Side-chain swaps in a minibinder against TusB

The target is the sulfurtransferase complex subunit TusB from Psychromonas: MILHTVNRSPFSSYALSDCIKQLGDTDIVLLLSDAVIASAANSELHDKLLQLHENKRLFVLAADVDARAIEVKLGKVIDYSEFVALTVQCKSQLNWT

The starting design is an 81-residue minibinder: GPAEIVAEVQRKLDFLVRFVTQDLGDRIALLRRQARAAGSSGPVRRSFLRRARDVSEQAAGAIEIARRRLSELLERKLAQQ

Structure prediction before any mutation:
Amino acid sequence: MILHTVNRSPFSSYALSDCIKQLGDTDIVLLLSDAVIASAANSELHDKLLQLHENKRLFVLAADVDARAIEVKLGKVIDYSEFVALTVQCKSQLNWT
Amino acid sequence: GPAEIVAEVQRKLDFLVRFVTQDLGDRIALLRRQARAAGSSGPVRRSFLRRARDVSEQAAGAIEIARRRLSELLERKLAQQ
Repeated sequence: MILHTVNRSPFSSYALSDCIKQLGDTDIVLLLSDAVIASAANSELHDKLLQLHENKRLFVLAADVDARAIEVKLGKVIDYSEFVALTVQCKSQLNWT
Repeated sequence: GPAEIVAEVQRKLDFLVRFVTQDLGDRIALLRRQARAAGSSGPVRRSFLRRARDVSEQAAGAIEIARRRLSELLERKLAQQ
């Protein structure tokens, strides 16, 4: 199980789409910084993100959501403590920028 | 082996610290610039400075949580050797 973190908006970068193409079956995705805008369900990646959301494999950092006033529709909103817990639980971590 | 476990835990700590210092630091710097740009509007300036302090406290808390949890992970993995 690998923790994938994505920092860039899907409207300005291929980082999220590249991440999704390379996910292993048990891997999880955490949206950070500008990437949290993808949780609002208006990206071209909606169907893939919905599958991750329904399988409990999509997460979004609360601090970045709050800073951008986003209404989260896809992904579980987590705080910093839960981010740390995910990093501990996963075998390794990979950041997509 | 023990060296590999230490390296794994160190990579996790470096990963979390890089996030905190890069992402949250940029947000704090932006809020402080907005406070300076507020000029003579005291309440608006104080609001931005309070928000920057809140973000700074969140960052310190995240680092402390990370250090504690990763120390526990290290001890657990070394005990399994």

The site centres on a target helix bearing Tyr80, Phe83, Val84, Thr87 and Val88, bordered by strand residues such as Thr5 and Gln93, a loop holding Ser33, and a helix holding Asp64. The binder presents two helices to it. Every effect below comes from comparing modelled interfaces, so structures and outcomes alike are computed rather than measured. Each candidate is made from, and compared with, the best so far, called the working design.

Let's talk about Phe15Asp/Leu73Met. Phe15, on binder helix 1, rests against target Thr5, Phe83 and Gln93, while Leu73, on helix 2, meets target Val88. The pair is predicted to hurt binding badly. The binder can no longer be placed with confidence. Burying a charge in place of a ring is the likely cause, though the swaps are not tested separately.

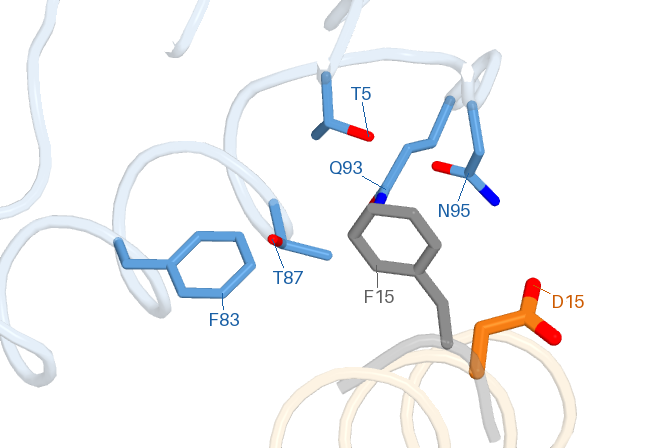
Phe15Asp near target Thr5, Phe83 and Gln93, with the old side chain gray, the new one orange and target residues blue. Only one of the repeated predictions is pictured each time, with dashes for its possible hydrogen bonds; a bond that most other predictions lack is treated as absent in the text.

Asp23Arg replaces a helix 1 acid that hydrogen-bonds to target Ser33 and lies near the like-charged target Asp64. As far as predicted binding goes, it is detrimental. Arginine forms a salt bridge with target Asp64 and a hydrogen bond to target Tyr80, but these apparently do not repay the lost Ser33 bond.

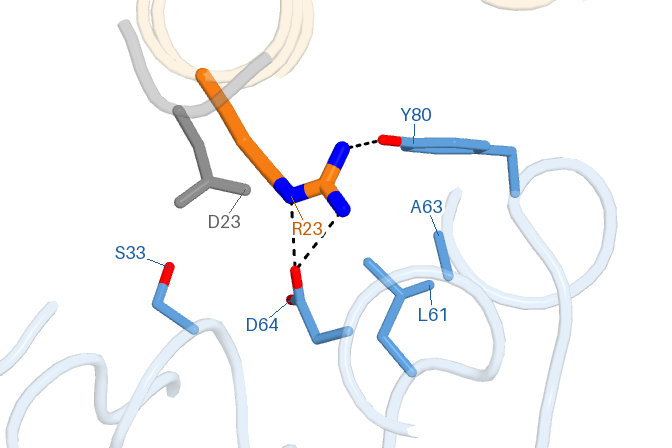
Asp23Arg with target Ser33, Asp64 and Tyr80.

Arg69Phe alters a helix 2 residue lying against target Val84. Predicted binding strength seems lower than for the working design. The ring keeps that contact and adds target Ala85, so the contacts do not explain the drop.

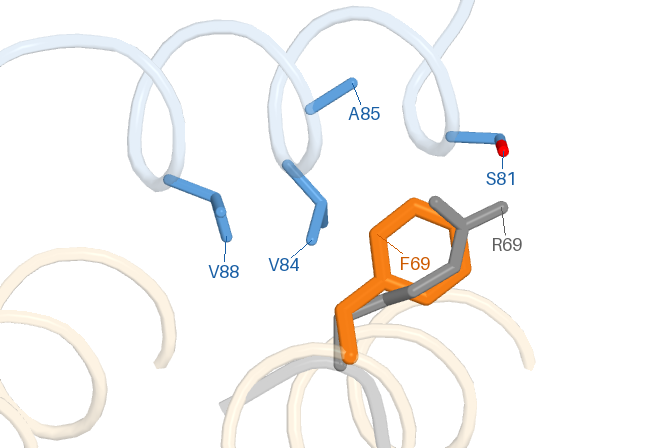
Arg69Phe beside target Val84 and Ala85.

Ala7Asp falls on helix 1, where alanine has no lasting target contact. The swap is predicted to preserve affinity. Aspartate also stays clear of the target, which probably explains the tolerance, although binder Gln58 now meets target Tyr80.

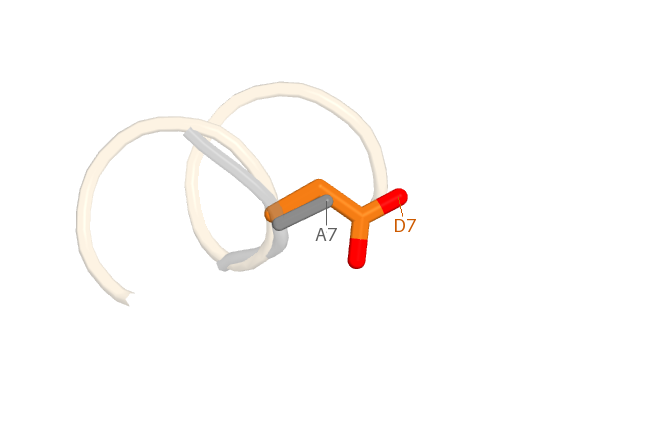
Ala7Asp, with no target residue near enough to draw.

Ala66Leu enlarges a helix 2 residue facing target Val84. Engineered into the working design, it loosens modelled binding. Leucine still meets that valine, but binder Ile65 loses it, Lys12 loses its bond to target Gln93, and Phe15 leaves target Thr5. New contacts appear farther along helix 1, suggesting that the bulk shifts the binder.

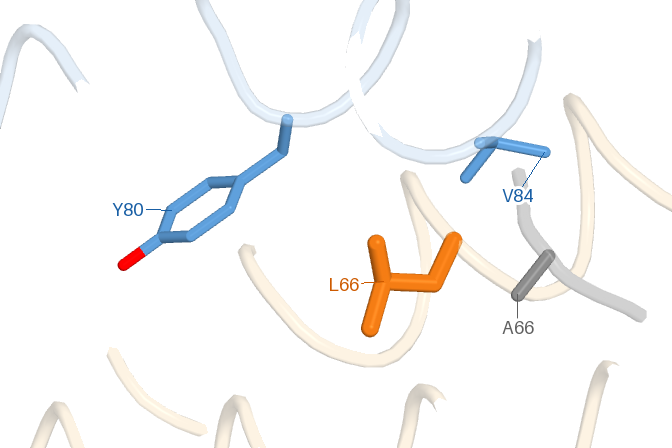
Ala66Leu with target Tyr80 and Val84.

Leu16Phe changes a helix 1 residue nestled among target Phe83, Val84 and Thr87. This variant is expected to lose affinity. The ring trades target Thr87 for Tyr80, and the Lys12 bond to target Gln93 and the Ile65 contact with target Val84 disappear. Despite gains elsewhere, leucine seems the better fit.

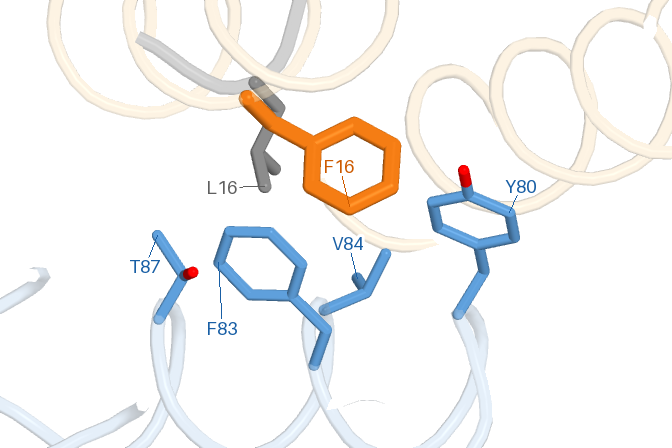
Leu16Phe among target Tyr80, Phe83, Val84 and Thr87.

Now consider Ala66Val, again at the alanine facing target Val84. It hurts predicted binding. The new side chain only grazes that residue, and binder Ile65 loses contact with it. Since leucine also fares worse, this position probably favors a small side chain.

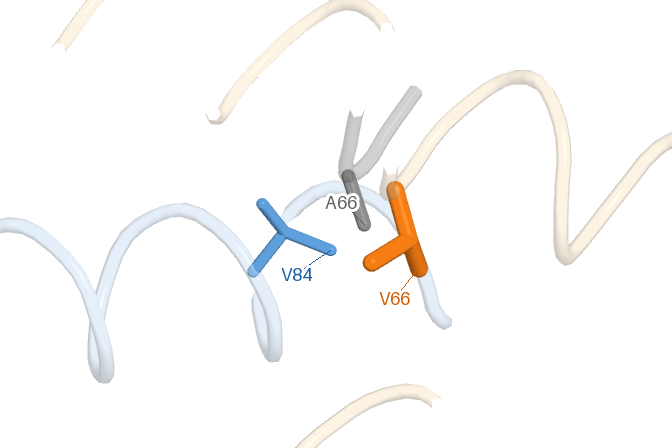
Ala66Val opposite target Val84.

Leu24Ala trims a helix 1 side chain that leans on target Tyr80. For predicted binding it is strongly beneficial, and this candidate becomes the working design. Alanine still touches the tyrosine and adds a backbone hydrogen bond to it. Binder Asp23 and Ala59 also settle against that ring, and Arg27 reaches target Ala67, while Ile65, Arg69 and Leu73 ease away from target Val84 and Val88. Removing bulk plausibly lets the binder close around the tyrosine.

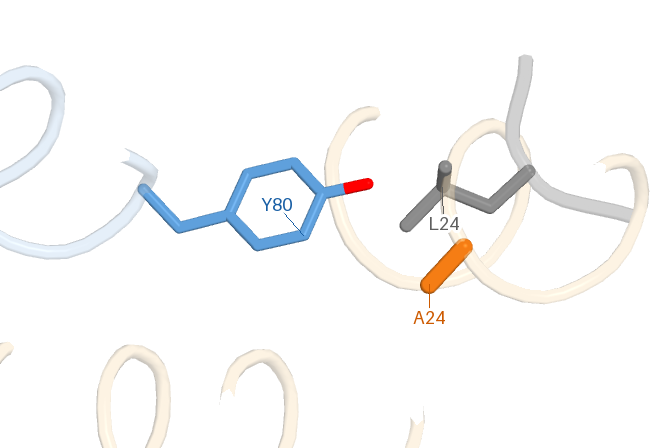
Leu24Ala beside target Tyr80.

Ala59Leu/Leu73Ile alters helix 2, where Ala59 touches target Tyr80 and Leu73 now just brushes target Val88. Computed binding strength is far lower than for the working design. Ile73 engages the valine, but Leu59 has no stable target contact. Although Arg27 gains contacts, Asp23 loses a bond to target Tyr80, and Phe15 and Phe19 lose some packing. Crowding near the tyrosine is possible, but neither swap is isolated.

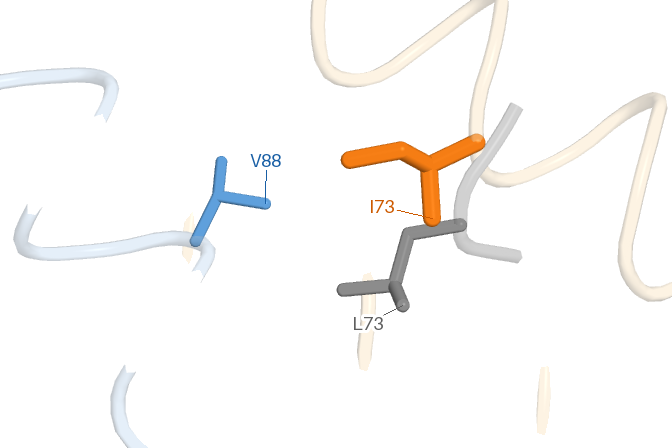
Leu73Ile beside target Val88.

Phe19Ile/Gly25Arg alters helix 1, where Phe19 covers target Leu32, Leu61 and Phe83 and Gly25 has no regular partner. The pair is predicted to enhance affinity and joins Leu24Ala in the working design. Ile19 sits against target Phe83 and Asn95, while Arg25 stays off the target. Binder Phe15 gains target Leu94, Asp23 bonds to the backbone of target Ser33, and Asp26 also bonds to that serine, though Ala24 lets go of target Tyr80. A smaller residue 19 may reseat the helix, and replacing glycine may stiffen it, but the credit cannot be divided.

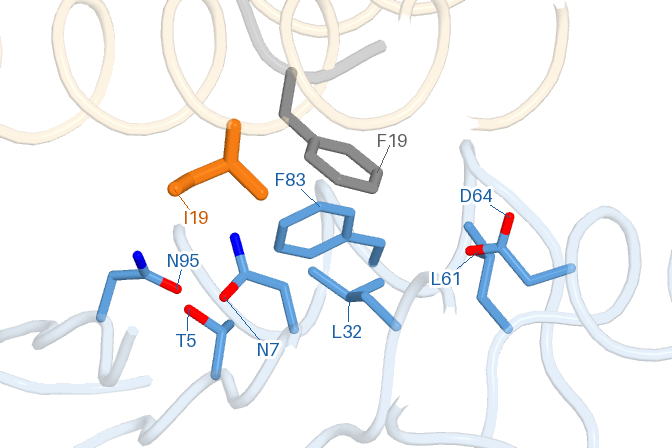
Phe19Ile with target Leu32, Leu61, Phe83 and Asn95.

Lys12Tyr/Leu30Gln changes both ends of the helix 1 contact surface. Lys12 hydrogen-bonds to target Gln93 and the backbone of target Thr87 and Cys90, while Leu30 lies on target Ala67 and Arg68. Built into the working design, the pair greatly loosens predicted binding. Tyrosine touches target Thr87, Val88 and Gln93 without those bonds, and glutamine finds no lasting partner. Either loss could account for the drop.

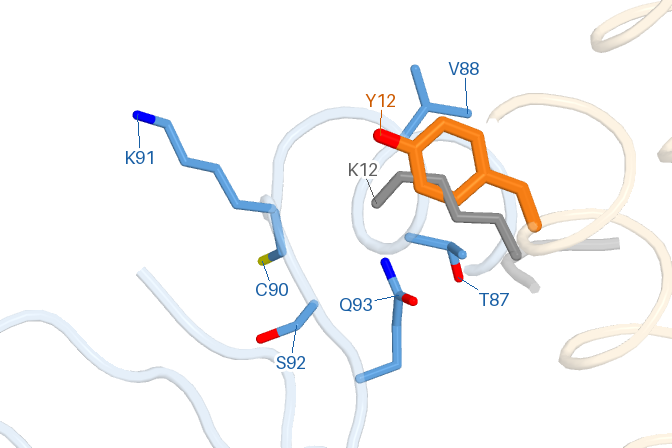
Lys12Tyr near target Thr87, Val88, Cys90 and Gln93.

Ser47Ala replaces a helix 2 serine away from the interface. The variant keeps its predicted affinity and is not carried forward. Alanine makes no contact either, so little change is to be expected.

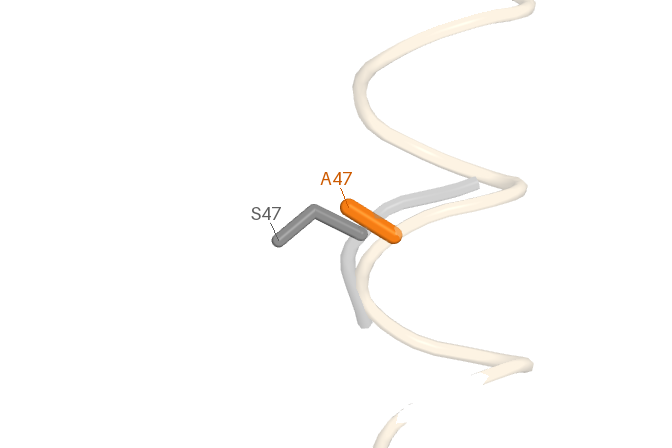
Ser47Ala, with no target residue within drawing range.

Let's turn to Phe15Leu/Asp23Phe. Phe15 now spans target Thr5, Phe83, Gln93, Leu94 and Asn95, and Asp23 bonds to target Ser33 and Tyr80. The pair severely hurts modelled binding. Leu15 retains only target Gln93, Phe23 exchanges hydrogen bonds for packing against target Ala63, Asp64 and Ala67, and Asp26 loses target Ser33. Both the reduced aromatic cover at position 15 and the broken polar network probably contribute.

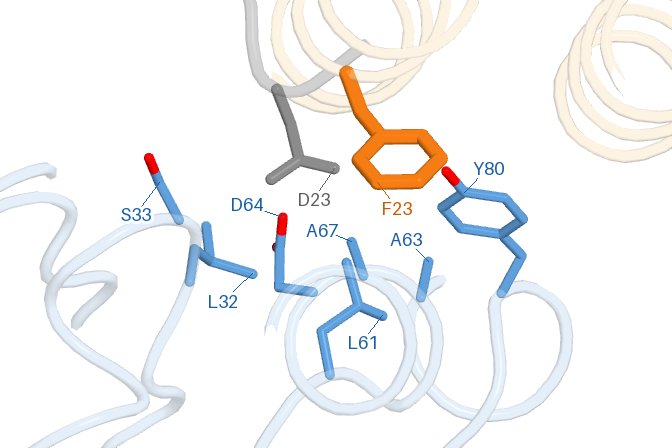
Asp23Phe with target Ser33, Ala63, Asp64, Ala67 and Tyr80.

Val20Met lengthens a helix 1 residue touching target Tyr80. As far as computed binding goes, it is neutral, and valine stays. Methionine also reaches target Phe83, but Asp23 loses its bond to target Tyr80 and Ile65 leaves target Val84, so gain and loss may cancel.

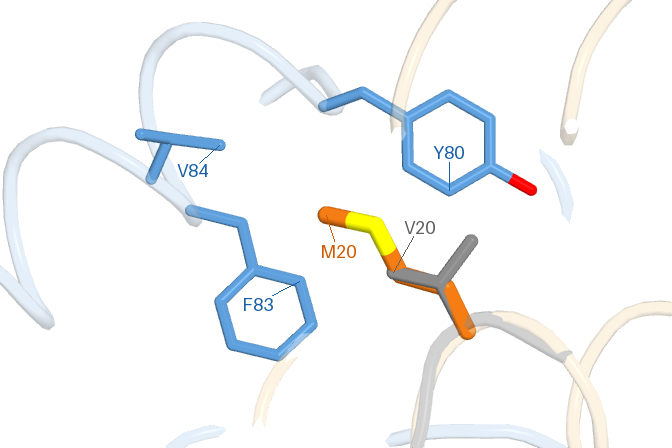
Val20Met near target Tyr80, Phe83 and Val84.

Ala62Val/Ile65Met changes helix 2 residues that meet target Tyr80 and Val84, respectively. Predicted binding strength seems level with the working design, which is retained. Both contacts persist and methionine adds target Ser81, apparently too little to matter.

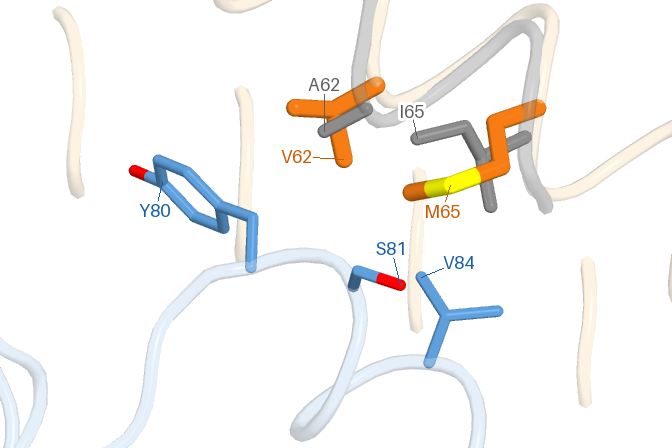
Ala62Val/Ile65Met with target Tyr80, Ser81 and Val84.

Arg11Thr shortens a helix 1 residue that only skims target Gln93. It is modelled as affinity-preserving and is not adopted. Threonine makes the same glancing contact, suggesting a peripheral position.

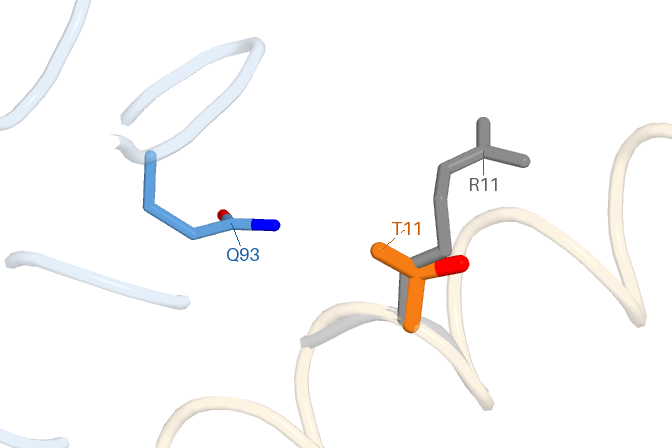
Arg11Thr near target Gln93.

Arg69Lys/Leu73Pro alters helix 2 residues resting on target Val84 and Val88, respectively. Introduced into the working design, the pair weakens predicted binding. Lysine keeps its contact, proline does not, and binder Phe15 slips off target Leu94 and Asn95. Proline's tendency to break helices is a plausible cause, though it is not tested alone.

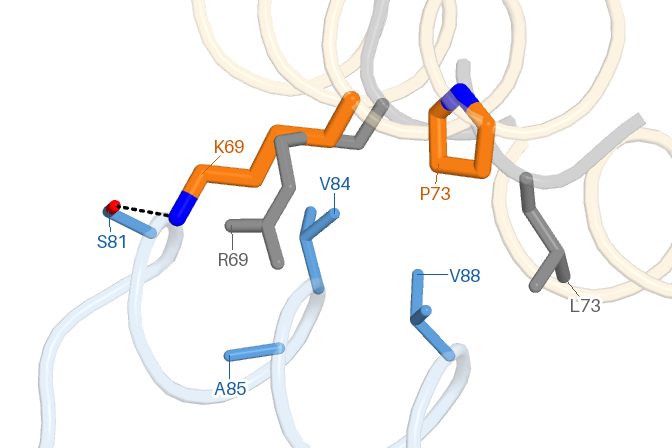
Arg69Lys/Leu73Pro with target Val84 and Val88.

The best design overall is Phe19Ile/Leu24Ala/Gly25Arg, which has a confidently modelled interface and is predicted to bind far better than the start: GPAEIVAEVQRKLDFLVRIVTQDARDRIALLRRQARAAGSSGPVRRSFLRRARDVSEQAAGAIEIARRRLSELLERKLAQQ

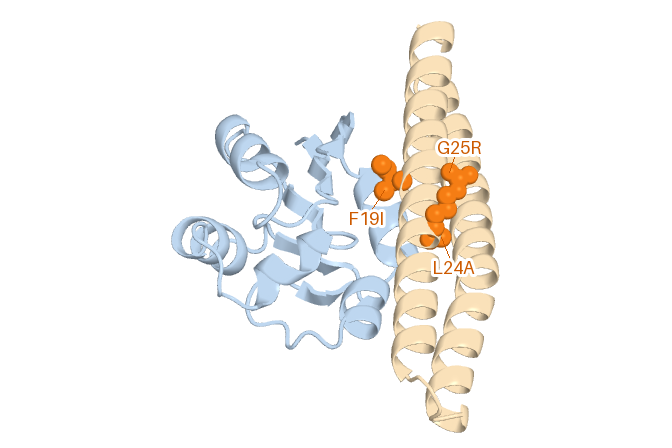
The final complex, with the target pale blue, the binder pale orange and the side chains of Phe19Ile/Leu24Ala/Gly25Arg as orange spheres.

The predictions favor a binder whose first helix carries most of the interface. Lys12 offers hydrogen bonds to the target backbone at Thr87 and Cys90, an aromatic Phe15 spans target Phe83 and the adjacent strands, and an aliphatic Leu16 fits beside target Val84. Farther along, Asp23 and Asp26 bond to target Ser33, Arg27 pairs with target Asp64, and Leu30 covers target Ala67. A small residue at position 24 gives the clearest single gain, while Ile19 and Arg25 are favored as a pair.

On helix 2, the predictions favor modest packing along target Tyr80, Val84 and Val88, with alanine at 66 and arginine over phenylalanine at 69. Binder positions 7, 11, 20, 47, 62 and 65 tolerate the swaps tried. The things to avoid are extra bulk at 16 or 66 and arginine at 23. On the less direct evidence of paired swaps, the predictions also disfavor losing Lys12 or the Phe15 ring, enlarging Ala59, and placing proline at 73.